Tuning an antibody against an AlpA family phage regulatory protein

The target was an AlpA family phage regulatory protein from Rhodobacterales.

Target sequence (residues written without a prefix): MPEHYLADVQPAARYGVHRSTPWRWTKTDPTFPQPIILSPGCTRWKLSDIEAWEEQKAAPVGRETALRSSR

Starting antibody Fv (heavy chain H:, light chain L:, each numbered sequentially): VH: EVQLQQSGAELVKPGASVKLSCTASGFSVRNYVIHWVKQRPEQGLEWIGRIYSGKDDIKYDPKFQGKATITADTSSNSAYLQLSSLTSEDTAVYYCSRFLLMIGLDYWGQGTLVTVSA VL: DIQMTQSPSSLSASLGGKVTITCKASQDLDNEVAWYQHKPGKGPRLLIHYASTLQPGIPSRFSGSGSGRDYSFSISNLEPEDIATYYCLQYYTDLTFGGGTKLEIK

The two are predicted to dock like this:
């Protein structure tokens, strides 16, 4: 399946925050996914990185590799 | 269930160093940012700094640079706060806490009293 | 640096009454404000996050509101176990606690 690339309004809507907030989180919280530069002026979040980040927060101790083995 | 268990009270002399521990259960410290907070007697809460051990990413409040050293050990699921060159101003209760985006500091340790006395 | 000005520094109120505590920030926080209860000998307890969202297990007599720079926290139907010190926290950039409010019940 192709990757989905999210503009800032999409992670913002996902979490119910202002569109500027995901950009701020990339600078203030080292756990939050970094966006990818696709071309000049086109910087996006990979949906798969957002989902992996959410899953890591839900994972109990000792399960941090389960995400990688699901393939 | 999520818990943060801190090491026991410390009575130390001026000029010494102390290392406080904070052990997590119910979550992995490598996946969360851990913060340290100071409370002097009869005073409010004061942020010291934080660590994300998944990337070895550490940040301090400028007032604590040179005073505090924050580390973590993922094999013991623990974070540590070392305080150096202790003075009476370092007498306080020290808390560790877990940070979660959108929520803030959601779980706290019980606190460790450090008393600096001649 | 973000400053948080919490008012009042102390309160005295009657059982069954209502109190309101405020925090004013030096800049807009986009609701990244939390409220904590702190009792001697224990770690602080998170009551409210994101300005107004009540934590699971916290009684609904605790509430939060506000936006921008101005945030409020209220306790209705005061009970004896509400004797504590209360703190706001901004987590927009780094962390800043308000100065705290000691609550006493007569």

All structures and binding effects described here were predicted by computer, and none was measured in a laboratory.

Round 1. H:L101Y changed a CDR-H3 leucine that lay against W25, D29, F32 and W53 of the target. The substitution was predicted to be neutral for binding and was not kept. The antibody shifted, leaving the tyrosine against Y15, W25, W53 and K57, while H:N31 gained a hydrogen bond to the Q56 backbone. The larger ring seems to have traded one set of contacts for another of similar worth.

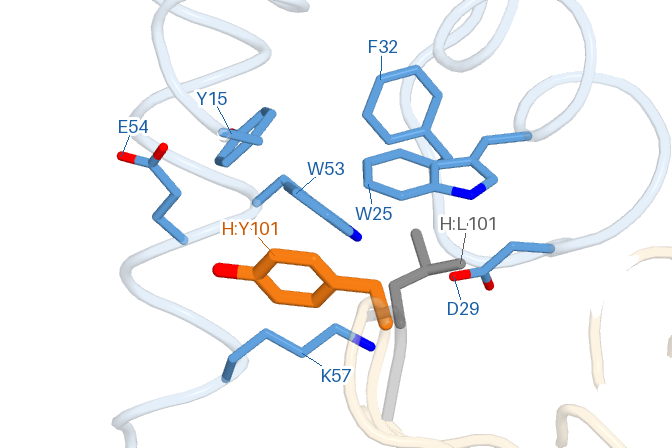
H:L101Y near Y15, W25, W53 and K57, with the old side chain in gray, the new one in orange and target residues in blue. Here and below, any dashes link polar atoms that lie close in one sampled model; a bond that most other predictions lack is treated as absent in the text.

Round 2. H:S28V replaced a CDR-H1 serine that had no lasting contact with the target. With valine introduced, modelled binding stayed about the same, so serine remained. H:N31 picked up a hydrogen bond to Q56, but the valine found no partner, which probably left its added hydrophobic surface unused.

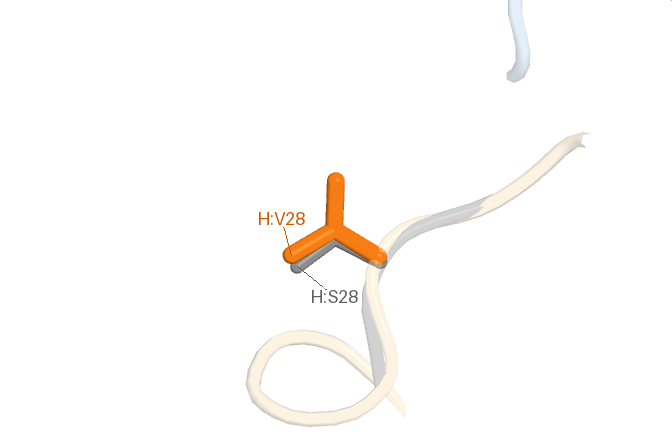
H:S28V, with the old binder laid onto the new pose and no target residue close enough to draw.

Round 3. H:N31Q lengthened a CDR-H1 residue whose backbone formed a hydrogen bond with K57. The variant was computed to be affinity-neutral and was set aside. The pose moved, yet glutamine made the same bond. A main-chain interaction would have little to gain from a longer side chain.

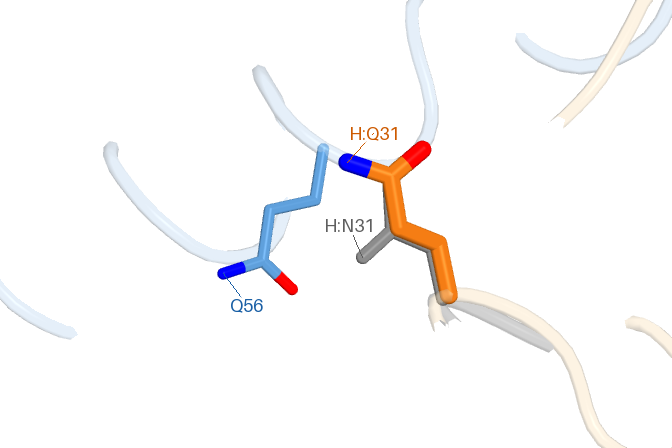
H:N31Q beside Q56, with the old binder laid onto the new pose.

Round 4. H:Y52L altered a CDR-H2 tyrosine resting on P30 and T31, and L:T93D altered a CDR-L3 threonine that grazed T28. The pair was neutral for predicted binding, and neither was kept. Leucine still covered P30 and T31, and aspartate settled more closely against T28. This suggested that an aliphatic side chain could also serve on the proline's nonpolar ring, although the two effects may have offset each other.

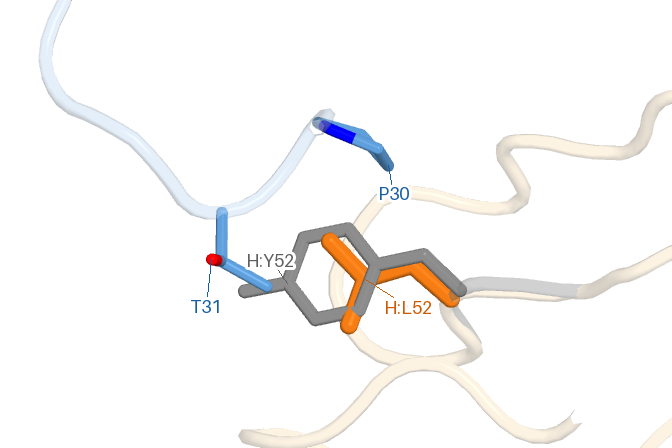
H:Y52L beside P30 and T31.

Round 5. H:F27W enlarged a CDR-H1 phenylalanine that made no consistent target contact. With tryptophan in its place, binding was expected to stay about the same, and the starting antibody remained the best design so far. The pose shifted, but the bigger ring did not engage the target either.

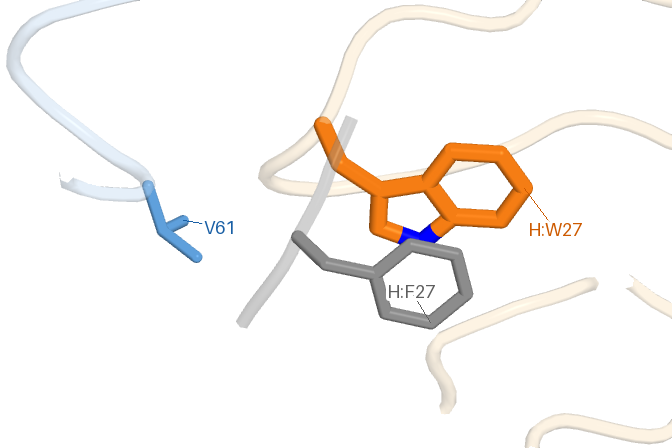
H:F27W with the target's V61.

Round 6. H:N31H and H:Y32F changed neighbors in CDR-H1. The asparagine had bonded to K57 through its own backbone, while the tyrosine had leaned on K57 and hydrogen-bonded to that residue's backbone. Together the substitutions were predicted to be favorable for binding, and both were carried forward. In a shifted pose, histidine kept the backbone bond and added packing against Q56. Phenylalanine, lacking the hydroxyl, lost its hydrogen bond but stayed against K57. The new Q56 contact may have outweighed that loss, though neither change was tested alone.

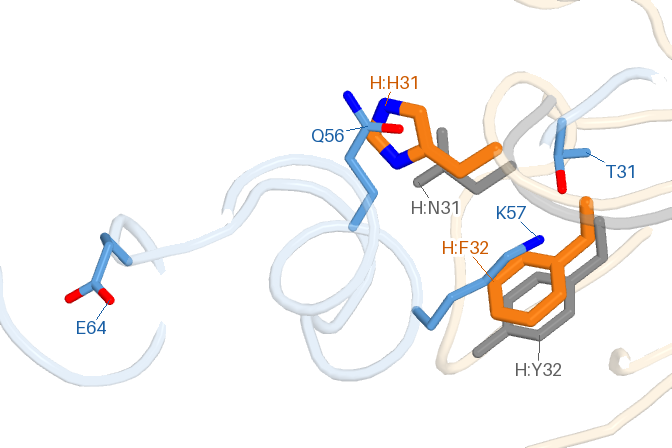
H:N31H and H:Y32F with T31, Q56, K57 and E64.

Round 7. H:M102P replaced a CDR-H3 methionine lying against Y15 and W25, and L:N31D changed a CDR-L1 asparagine with no stable partner on the target. With both introduced, computed binding improved, giving a new best design so far. Proline sat against W25, and the aspartate hydrogen-bonded to H18. L:D30 now rested on H18 and L:Y50 bonded to its backbone, while the bonds from L:D30 to T21 and from the L:Y92 backbone to R24 disappeared. The gain could have come from a stiffer CDR-H3, the polar contacts around H18, or both.

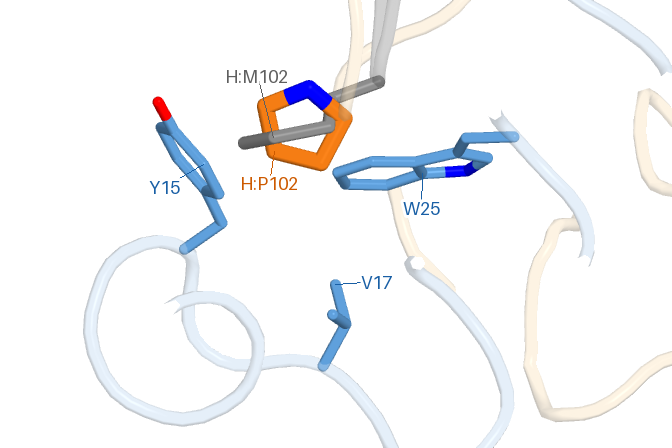
H:M102P with Y15, V17 and W25.

Round 8. H:Y52R put arginine in place of the tyrosine covering P30 and T31. This was predicted to be a strongly affinity-reducing change and was discarded. The complex could not be modelled with confidence, so the arginine's contacts were unknown. A flexible, charged side chain may be a poor match for a patch that had accommodated tyrosine and leucine.

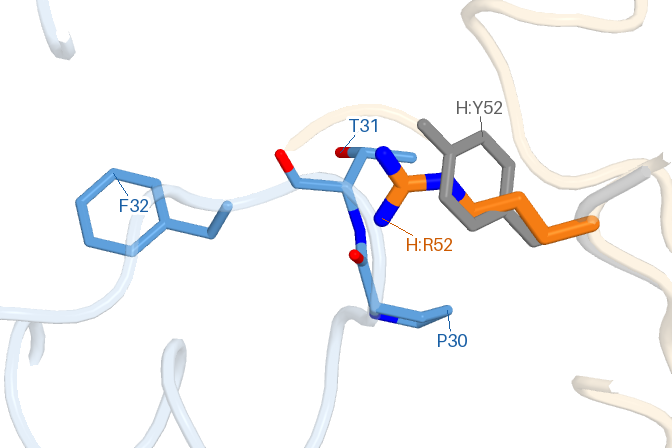
H:Y52R laid onto the earlier design's pose, near P30, T31 and F32.

Round 9. H:F27L changed a phenylalanine that by now brushed A59 and V61. Alongside it, L:Y50L replaced the CDR-L2 tyrosine that touched V17 and bonded to the H18 backbone. The combination was unfavorable for modelled binding and was dropped. H:L27 only skimmed Q56 and A59, and L:L50 kept V17, but neither it nor L:D31 bonded to H18. H:H31 exchanged its K57 bond for one to Q56, and L:Y92 regained its bond to R24. Leucine has no hydroxyl, so the loosened hold on H18 was a plausible cause.

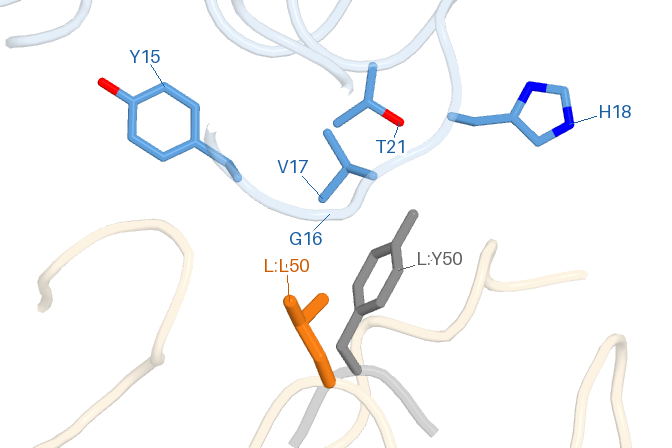
L:Y50L with Y15, G16, V17, H18 and T21.

Round 10. H:F99M swapped a CDR-H3 phenylalanine that only just reached D29. Once methionine was introduced, predicted binding improved, and the substitution joined the best design so far. Methionine made only glancing contact with D29 and K57, but H:P102 now also pressed against V17. The benefit may have been indirect, with a more flexible side chain letting the loop settle.

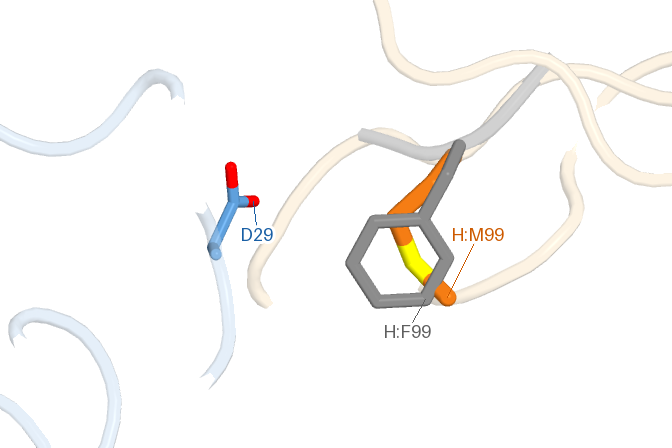
H:F99M beside D29.

Round 11. H:L101P replaced the leucine on W25 and D29, and L:E32D shortened a CDR-L1 glutamate that formed a salt bridge with R24 and a hydrogen bond with W25. The variant was computed to be affinity-reducing and was not kept. Proline touched W25 and W53, and the L:Y92 backbone bonded to R24. Aspartate preserved the salt bridge but lost the W25 bond, probably for lack of reach. That loss, or the constraint of consecutive prolines in CDR-H3, could explain the decline.

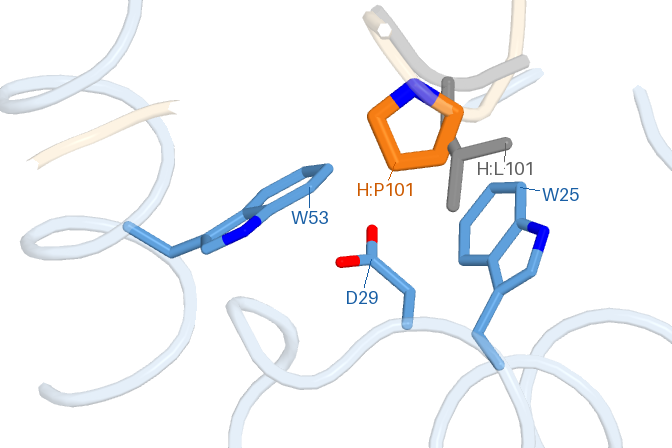
H:L101P with W25, D29 and W53.

Round 12. H:H31Y changed the histidine that lay against Q56, bonded to the Q56 backbone and used its own backbone to bond with K57. The substitution was predicted to be neutral for binding, so histidine stayed. Tyrosine retained the packing and the K57 bond but not the Q56 bond, suggesting that the latter was dispensable when a larger ring covered the spot.

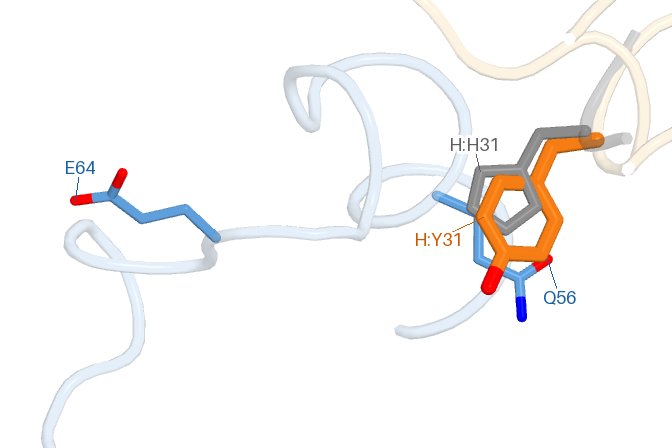
H:H31Y with Q56 and E64.

Round 13. H:H31S shrank the same histidine at Q56 and K57, while H:M99Y replaced the methionine that grazed D29 and K57. With both introduced, modelled binding weakened, and the pair was rejected. Serine still touched Q56 and bonded to Q56 and K57 through its backbone. Tyrosine scarcely reached D29, and H:P102 lost V17. Since that contact had also been absent with phenylalanine at H:99, an aromatic ring there may have hindered the loop, though serine could share the blame.

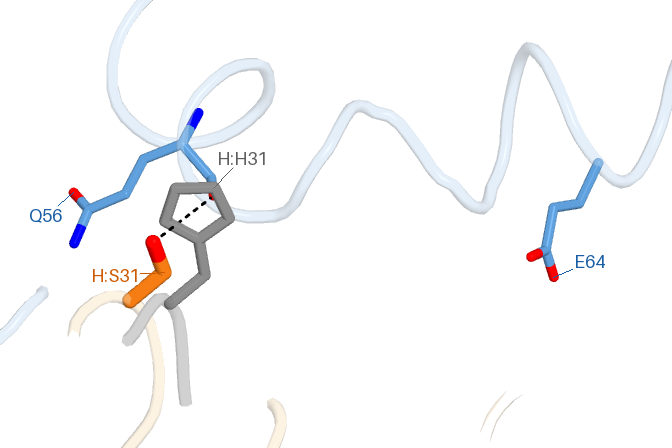
H:H31S with Q56 and E64.

Round 14. H:P102F replaced the proline on V17 and W25, and L:E32D again shortened the glutamate that held R24 and W25. The variant was predicted to reduce affinity greatly and was discarded. Phenylalanine met Y15, W25 and W53 but left V17, and aspartate kept only the salt bridge. H:L101 gained contact with F32 and L:Y92 bonded to R24, while H:H31 lost its Q56 bond. The extra aromatic packing apparently could not make up for losing the proline, the W25 hydrogen bond, or both.

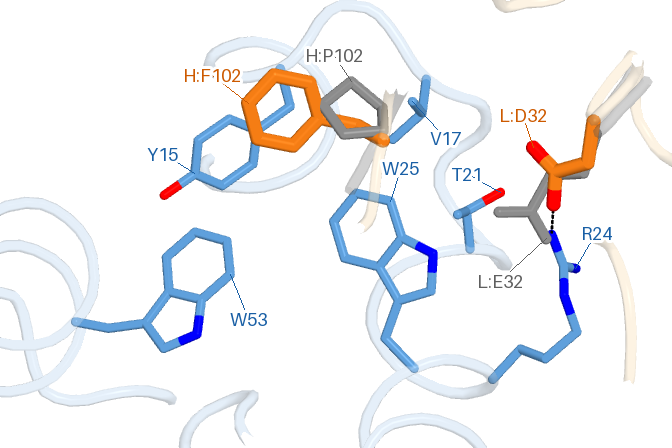
H:P102F and L:E32D with Y15, V17, R24, W25 and W53.

Round 15. H:F32L changed the phenylalanine lying on K57, and H:Y52H changed the tyrosine over P30 and T31. The pair was highly unfavorable for computed binding, and neither was retained. Both new residues kept their predecessors' partners, and H:K55 added contact with P30, but H:H31 lost its hydrogen bonds to Q56 and K57. The ring at H:32 may have helped position its neighbor, or the smaller, more polar histidine may have suited P30 poorly.

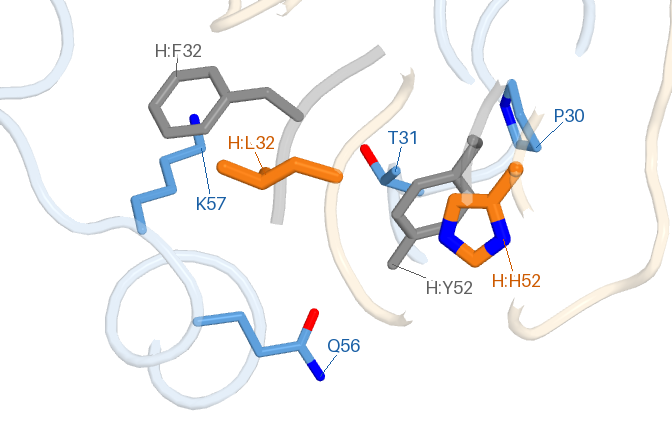
H:Y52H and H:F32L with P30, T31, Q56 and K57.

Round 16. H:V33P replaced a CDR-H1 valine touching P30, and L:L29K replaced a CDR-L1 leucine with no regular target contact. With these introduced, binding was expected to weaken sharply, so both were dropped. Proline contacted T31 instead of P30, and lysine found no steady partner. These small contact changes did not explain so large a fall, and either substitution might have disturbed the shape of its own loop.

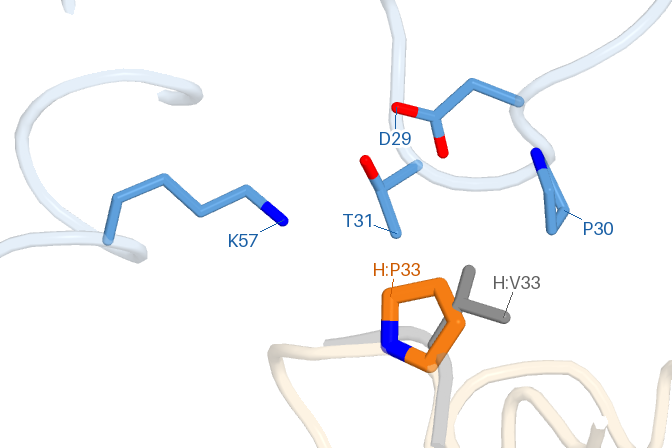
H:V33P with D29, P30, T31 and K57.

Round 17. H:Y52W enlarged the aromatic residue on P30 and T31. The variant was affinity-neutral in the prediction, and tyrosine stayed. Tryptophan covered the same residues, while H:K55 lost its hydrogen bond to the P30 backbone. The patch seemed to accept a broader ring without rewarding it.

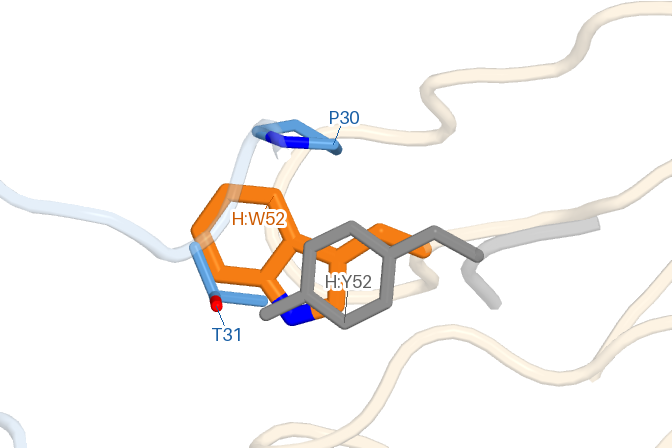
H:Y52W beside P30 and T31.

Round 18. H:H31N and H:P102M restored the starting residues in place of the histidine at Q56 and K57 and the proline on V17 and W25. The pair was predicted to be strongly unfavorable for binding and was not kept. Asparagine reproduced the histidine's contacts, methionine touched Y15 as well as V17 and W25, and H:L101 gained F32. The contacts therefore did not account for the result. Losing proline's rigidity would fit round 14 as well, but H:102 was never changed alone.

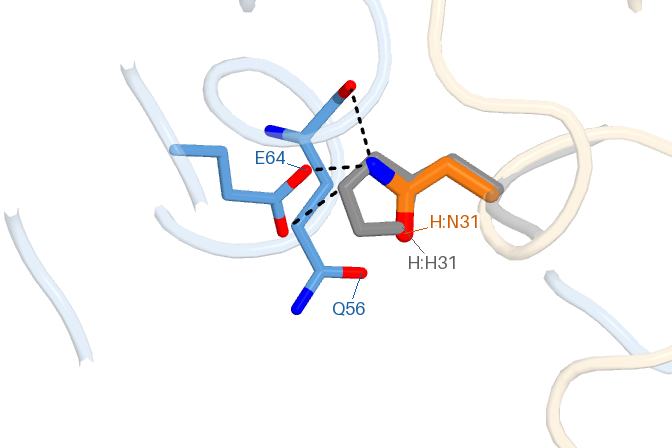
H:H31N with Q56 and E64.

The best design overall emerged from round 10 and carried H:N31H, H:Y32F, H:F99M, H:M102P and L:N31D. It was predicted to bind far better than the starting antibody, and its interface was modelled with confidence.

Final sequence: VH: EVQLQQSGAELVKPGASVKLSCTASGFSVRHFVIHWVKQRPEQGLEWIGRIYSGKDDIKYDPKFQGKATITADTSSNSAYLQLSSLTSEDTAVYYCSRMLLPIGLDYWGQGTLVTVSA VL: DIQMTQSPSSLSASLGGKVTITCKASQDLDDEVAWYQHKPGKGPRLLIHYASTLQPGIPSRFSGSGSGRDYSFSISNLEPEDIATYYCLQYYTDLTFGGGTKLEIK

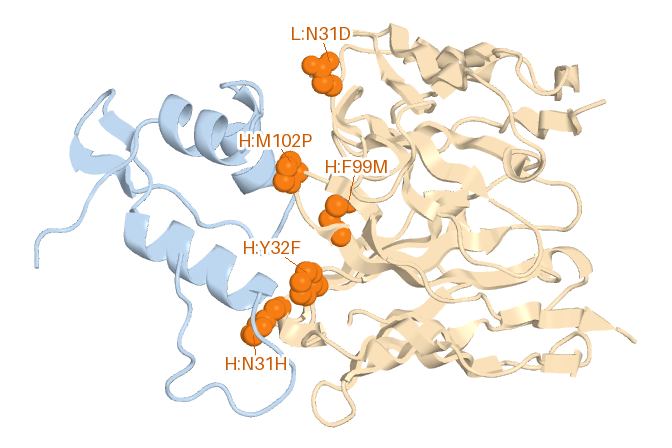
The whole final complex, with the target in pale blue, the binder in pale orange and the side chains that differ from the start as orange spheres.

For this target, the predictions favored a heavy chain that supplied close, largely nonpolar packing. At Q56 and K57, that meant histidine or tyrosine at H:31 and phenylalanine at H:32, supported by H:L100. The P30 and T31 loop took tyrosine, tryptophan or apparently leucine at H:52, with H:V33, H:R50, H:K55 and H:D57 gathered around P30. Around V17, W25 and D29, the preferred CDR-H3 combined leucine at H:101 and proline at H:102 with a flexible methionine at H:99.

From the light chain, the predictions favored polar groups with enough reach. These were glutamate at L:32 for both R24 and W25, aspartate at L:30 for H18, S20 and R24, and aspartate at L:31 with tyrosine at L:50 for hydrogen bonds to H18. L:Y92 added packing against R24.

The clearest thing to avoid was arginine at H:52, and phenylalanine at H:99 also fared worse than methionine. Paired substitutions argued less directly against shortening L:E32, replacing H:P102, removing the ring of H:F32 or L:Y50, and placing histidine at H:52, lysine at L:29, or proline at H:33 or H:101. Extra bulk at H:27, H:28 or H:101 brought no predicted gain.